A binder for this site on an Acinetobacter HTH araC/xylS-type domain-containing protein faced a mixed chemical problem. The largely helical surface presented methionine, leucine and aromatic side chains, which tend to favor burial, alongside charged and polar groups that need water or a suitable partner.

Target sequence: MDFIELRLDYLHQHPADQSSLQQLAERVNLTERTLARYSQKELGMSLHEWRQRLKVMQAMSLLNAAHSVESIAFDLGYANASAFINMFKRWMGSTPDQFRKRYTVNE

Starting minibinder, 85 residues: MKYSAKEMVDIIEAYLLTPGPSEEAKRELRELIFSVLPESEREEVLRKARKLARKLKKTKSPEEKRRIIDEGLMLGVYIVVAAMQ

All structures and effects on binding described here came from computational prediction, and none was measured. Each design was made from the best one so far, called the parent, and compared with it. Substitutions always refer to the binder.

## Design 1: L17A/K65R

With L17A/K65R, the binder was predicted to bind much more weakly, and the starting design remained the parent. There, L17 in helix 1 made a backbone hydrogen bond to target W50, while K65 in helix 4 lay against target K41 and L43. The variant could not be placed reliably on the target, so its contacts were unknown, and neither substitution could be blamed alone.

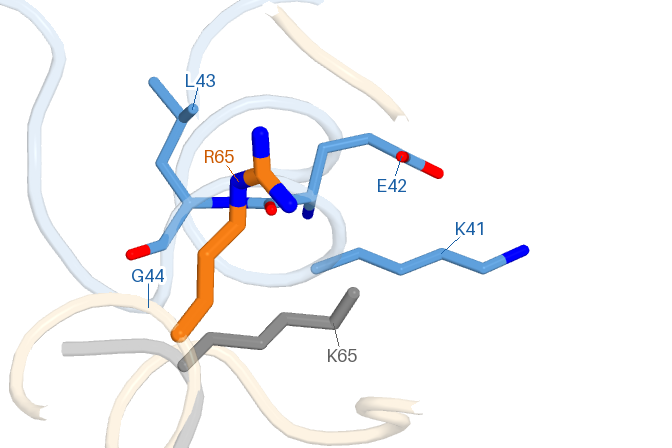
K65R, overlaid on the parent's pose near target K41, E42, L43 and G44, with the old side chain gray, the new one orange and target residues blue. These views use one predicted model apiece and draw its polar contacts as dashes; a bond that most other predictions lack is treated as absent in the text.

## Design 2: G76W

G76W was predicted to bind much more weakly and was dropped. G76 in helix 4 only grazed target M57, and the tryptophan variant had no dependable binding geometry. Glycine has no side chain, so a bulky indole here may have kept the helix from approaching the target.

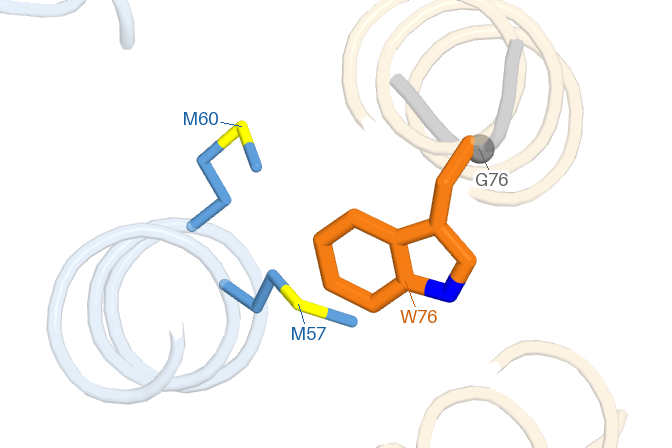
G76W beside target M57 and M60.

## Design 3: V80R/M84Q

Much weaker binding was predicted for V80R/M84Q, so the parent stood. In helix 4, V80 had rested on target M60 and M84 on target N64. No credible complex emerged for the variant. Putting charged and polar groups on this nonpolar stretch plausibly made it harder to bury, although the two effects were not separated.

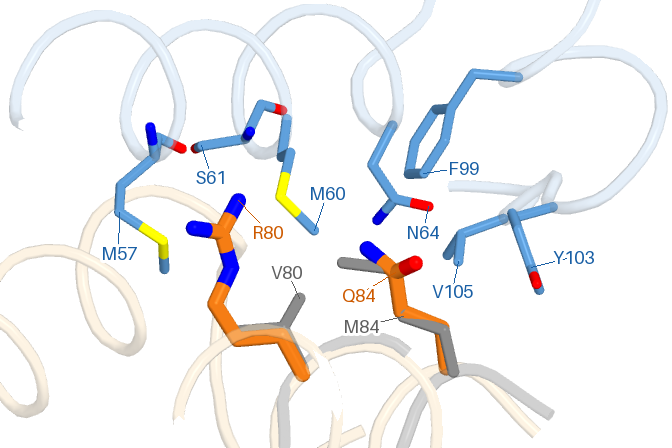
V80R/M84Q, overlaid on the parent's pose near target M57, M60, N64, F99 and Y103.

## Design 4: E13A/F34E

The E13A/F34E design was predicted to bind much more tightly and became the parent. E13 in helix 1 had lain against target L54, which alanine hardly reached, and binder L17 now settled against target W50. Position 34 in helix 2 had no persistent target contact before or after. Removing a carboxylate from beside a leucine may have lowered the cost of burying helix 1, but an indirect contribution from F34E could not be excluded.

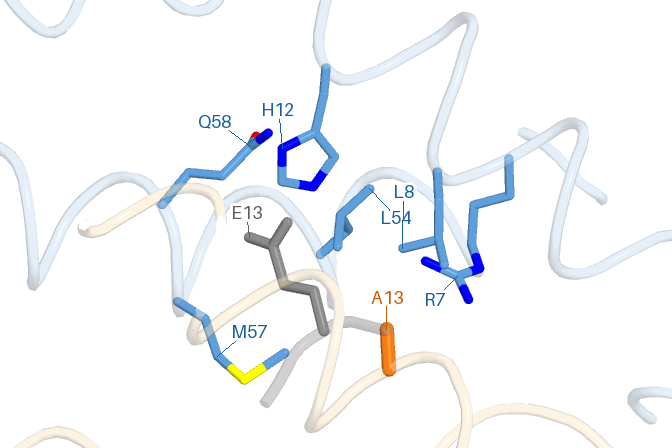
E13A among target R7, L8, H12, L54, M57 and Q58.

## Design 5: K6Y

Adding K6Y gave a design predicted to bind more tightly, and it was carried forward. The lysine in helix 1 had only brushed target Q13, whereas tyrosine lay against target P15, Q58 and L62. Its broad ring probably covered the proline and leucine surfaces better than a flexible, charged chain could. Elsewhere, binder A13 gained contact with target L54, and binder K65 formed a salt bridge with target E42.

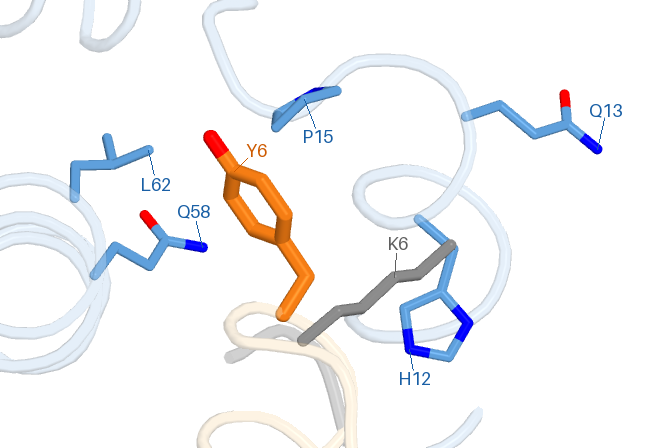
K6Y with target H12, Q13, P15, Q58 and L62.

## Design 6: G76W

On the parent carrying K6Y/E13A/F34E, G76W was again predicted to bind much more weakly and was discarded. Glycine had still made only glancing contact with target M57, and the variant again lacked a trustworthy placement. The same result in two backgrounds strengthened the inference that there was too little room for tryptophan.

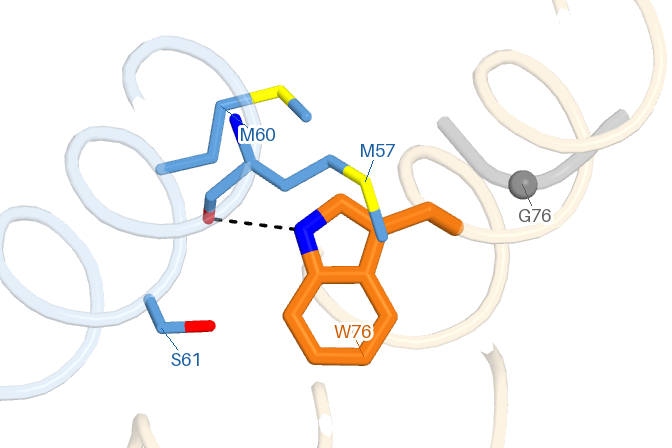
G76W near target M57, M60 and S61.

## Design 7: L17E/V77I

L17E/V77I was predicted to bind much more weakly and was not kept. The parent's L17 had met target W50 through both packing and a backbone hydrogen bond, while V77 touched target M60 and M92. The variant's binding mode was unresolved. Glutamate may have suited the tryptophan surface poorly, or isoleucine may have crowded the methionines. Both designs that replaced L17 fared badly, but each carried a second substitution.

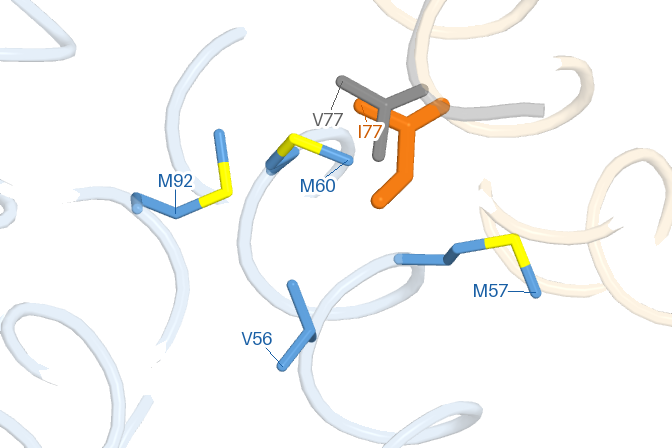
V77I with target V56, M57, M60 and M92.

## Design 8: Y78K

Y78K left predicted binding about the same, and the parent was retained. Although position 78 lay in helix 4, neither residue there engaged the target consistently. The salt bridge from binder K65 to target E42 disappeared without evident cost, suggesting that it contributed little.

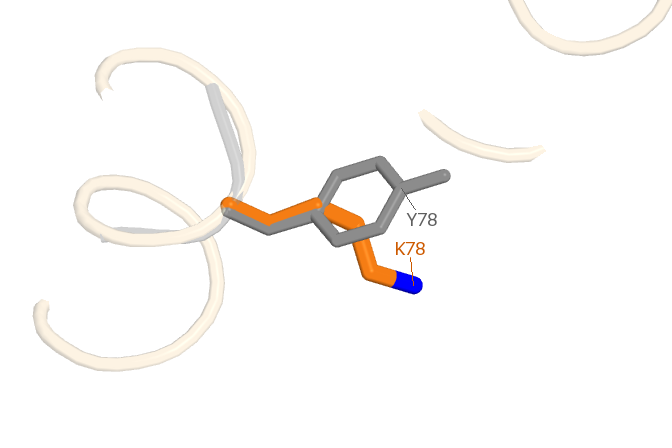
Y78K, with no target residue near enough to be drawn.

## Design 9: T18I

With T18I, the binder was predicted to bind about as tightly as the parent, which stayed in place. T18, in the loop after helix 1, touched target W50, and isoleucine also reached target F3 and R7. Binder A13 meanwhile lost its contact with target L54. The wider reach of the loop brought no net benefit.

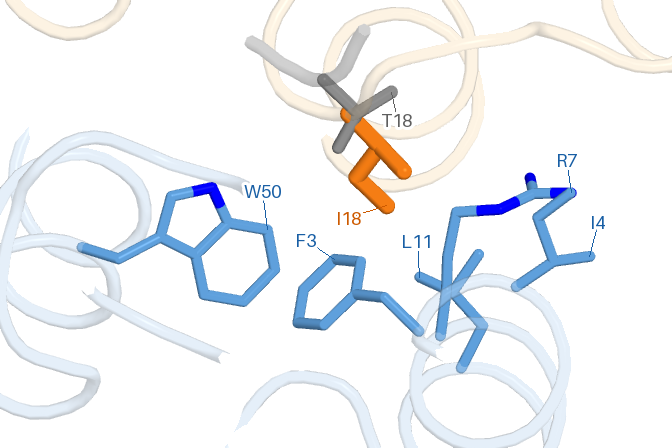
T18I near target F3, I4, R7, L11 and W50.

## Design 10: L73K

L73K was predicted to bind much more weakly and was rejected. In helix 4, L73 had nestled against target R53, M57 and W91, but the lysine variant could not be positioned with any certainty. A likely reason was the cost of burying a positive charge among nonpolar groups and next to an arginine.

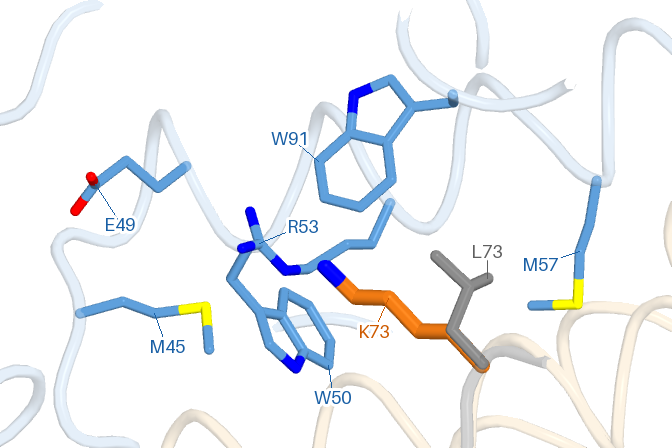
L73K, overlaid on the parent's pose near target M45, E49, W50, R53, M57 and W91.

## Design 11: I12A/V77A

For I12A/V77A the prediction was much weaker binding, and neither substitution was kept. In helix 1, A12 still touched target M57 as isoleucine had, while A77 retained target M60 but lost M92. The wider interface shifted too: binder Y6 lost target Q58, for example, and binder L17 gained target M57. The smaller side chains probably filled the space around the methionines less well, though their separate shares were unknown.

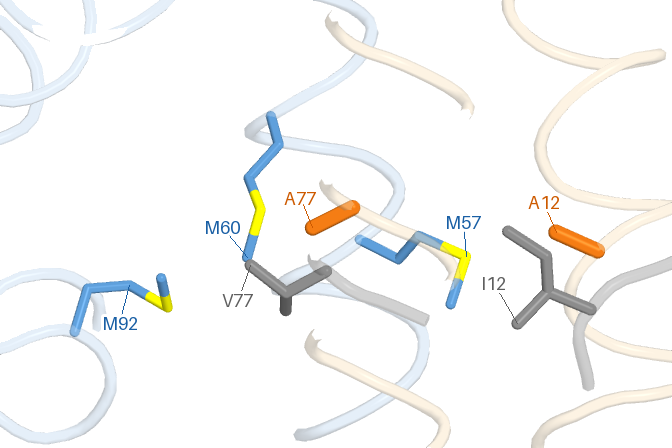
I12A/V77A with target M57, M60 and M92.

## Design 12: T18W

T18W made no appreciable difference to predicted binding and was not adopted. Tryptophan kept threonine's contact with target W50 and added target F3, I4, R7 and L43. As with isoleucine, the added contacts did not explain the unchanged outcome.

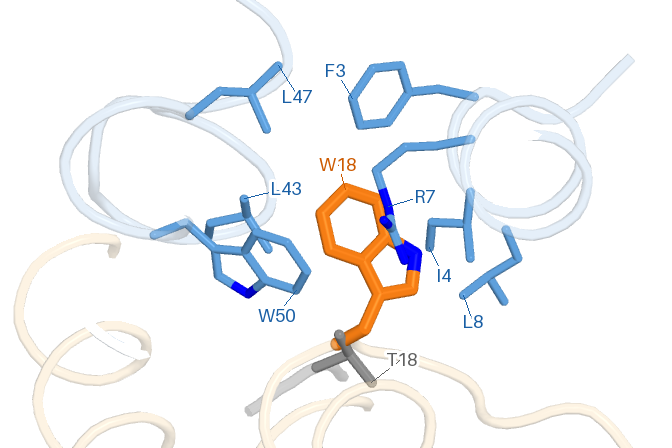
T18W among target F3, I4, R7, L43 and W50.

## Design 13: V81W

The V81W design was predicted to bind about as tightly as the parent, so valine stayed. Near the end of helix 4, V81 had leaned on target F99 and Y103, whereas tryptophan only skimmed target M60 and Y103. This position seemed able to tolerate a large ring without making use of it.

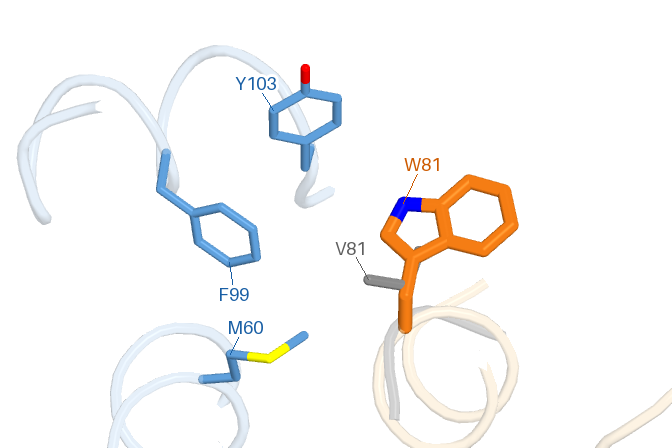
V81W beside target M60, F99 and Y103.

## Design 14: V9R

V9R was predicted to bind more weakly and was set aside. In helix 1, V9 had sat against target M57 and Q58. Arginine instead touched target L54 and hydrogen-bonded to Q58, while binder A13, K65 and V80 lost interactions with target L54, E42 and M57, respectively. The new hydrogen bond apparently did not repay the disturbed nonpolar packing.

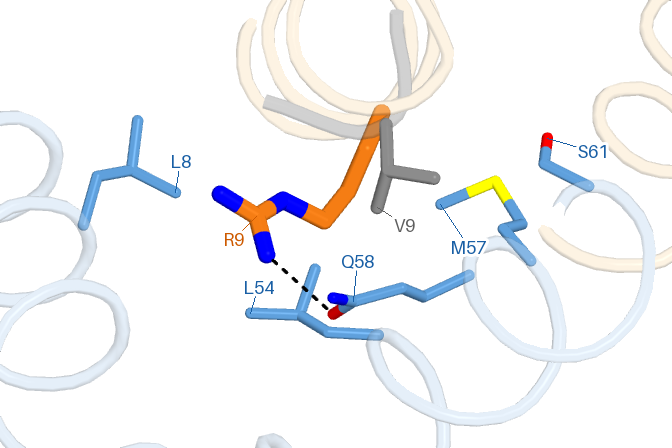
V9R with target L8, L54, M57, Q58 and S61.

## Design 15: L73F

L73F produced a design predicted to bind more tightly, which became the parent. Phenylalanine preserved leucine's contacts with target R53, M57 and W91 and added V56, although binder V77 lost target M92. Taken with L73K, this suggested a hydrophobic pocket with room for an aromatic ring but little tolerance for a positive charge.

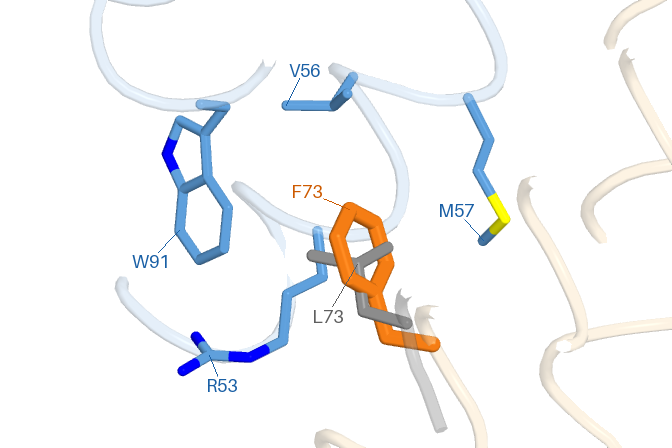
L73F among target R53, V56, M57 and W91.

## Design 16: T18I/V81L

Predicted binding was essentially unchanged by T18I/V81L, and the parent stood. In this parent, T18 touched target H12 and V81 touched target Y103. Isoleucine added target W50, and leucine added target M60 and F99. Both positions again appeared insensitive to extra nonpolar bulk.

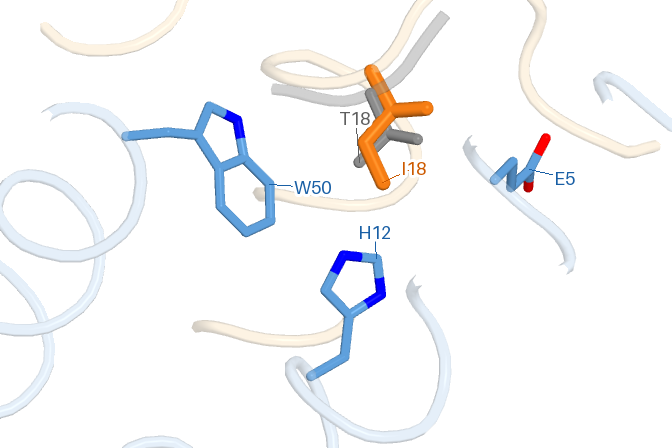
T18I near target E5, H12 and W50.

## Design 17: A14S

A14S was predicted to bind about as tightly as the parent and was not carried forward. A14 in helix 1 had slight contact with target H12, and serine formed a hydrogen bond to target R7. Such a bond may gain little when it merely replaces bonds to water.

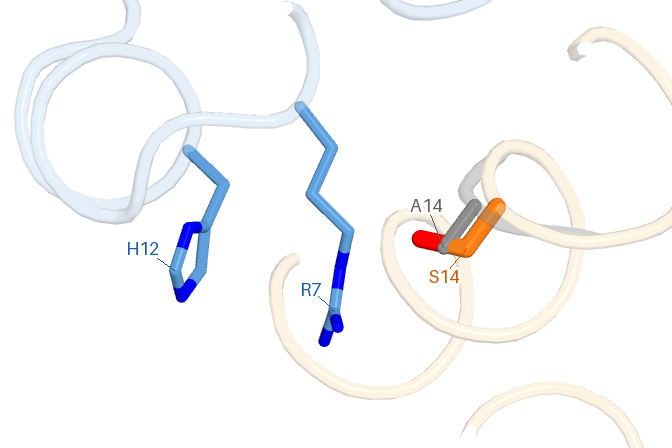
A14S with target R7 and H12.

## Design 18: R54K/V81L

R54K/V81L left the binding prediction about level, so the parent was kept. Binder position 54 in helix 3 had no lasting target contact as either arginine or lysine. L81 again extended valine's contact with target Y103 to M60 and F99, with no evident reward.

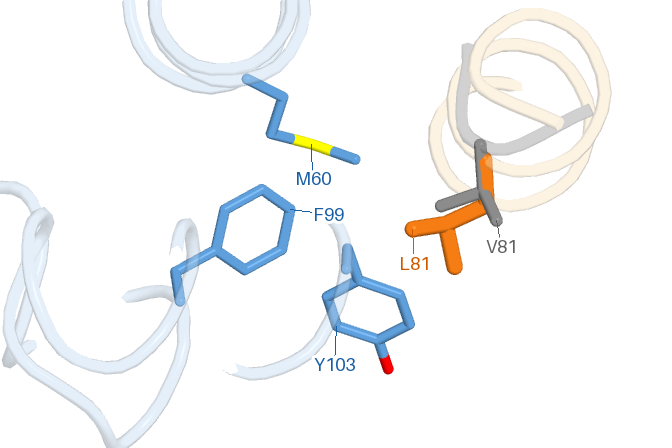
V81L beside target M60, F99 and Y103.

## Design 19: A14S/T59A

With A14S/T59A, predicted binding stayed about the same, and neither substitution was retained. Serine this time hydrogen-bonded to target H12, which alanine had only grazed, while loop position 59 had no steady contact in either form. The switch of partner from design 17 suggested that the serine had no strongly preferred interaction.

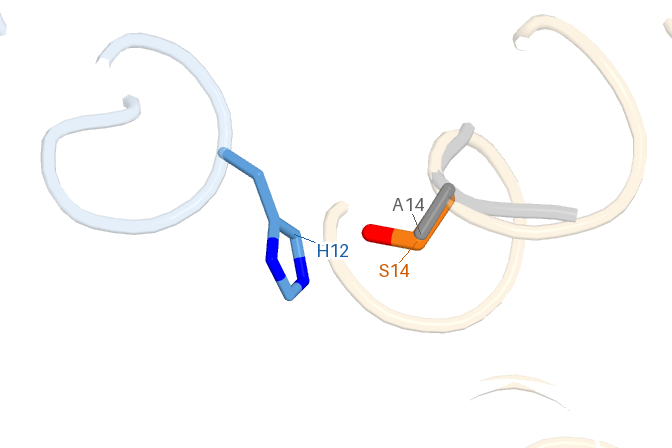
A14S next to target H12.

## The resulting binder and what the predictions favored

Design 15 was the best overall. It carried K6Y/E13A/F34E/L73F and was predicted to bind much more tightly than the starting design, with a confidently modelled interface.

Final sequence: MKYSAYEMVDIIAAYLLTPGPSEEAKRELRELIESVLPESEREEVLRKARKLARKLKKTKSPEEKRRIIDEGFMLGVYIVVAAMQ

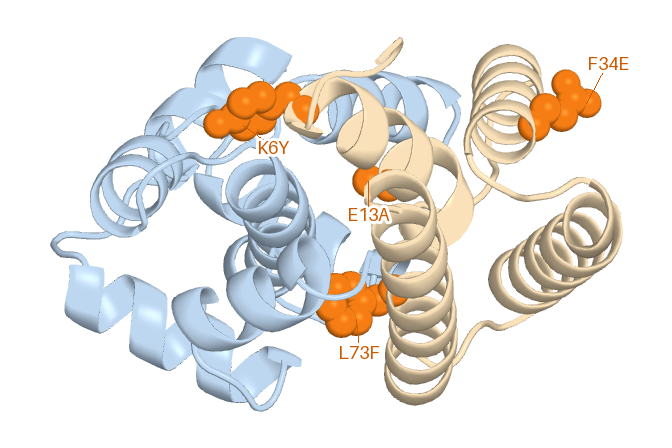
The whole final complex, with the target pale blue, the binder pale orange and side chains that differ from the start as orange spheres.

The predictions favored a largely nonpolar face, built from binder helices 1 and 4, over target W50, L54, M57, M60 and W91. The clearest individual preferences were aromatic: tyrosine at binder position 6 against target Q58 and L62, and phenylalanine at 73 against target R53, V56, M57 and W91. Valine was favored over arginine at binder position 9, and glycine over tryptophan at 76. Paired substitutions supported, less directly, alanine at 13 (tested only with F34E) and keeping the hydrophobic I12, L17, V77, V80 and M84.

Beside this face, binder K65, R66 and D70 formed modelled salt bridges with target E42, E49 and R53, respectively. The first appeared dispensable, and the others were never tested. The predictions argued against positive charge at binder positions 9 and 73, a bulky residue at 76, and shrinking the hydrophobic face or making it polar. They gave no reason to enlarge positions 18 or 81 or to add a hydrogen bond at 14, since new contacts there left predicted binding about the same.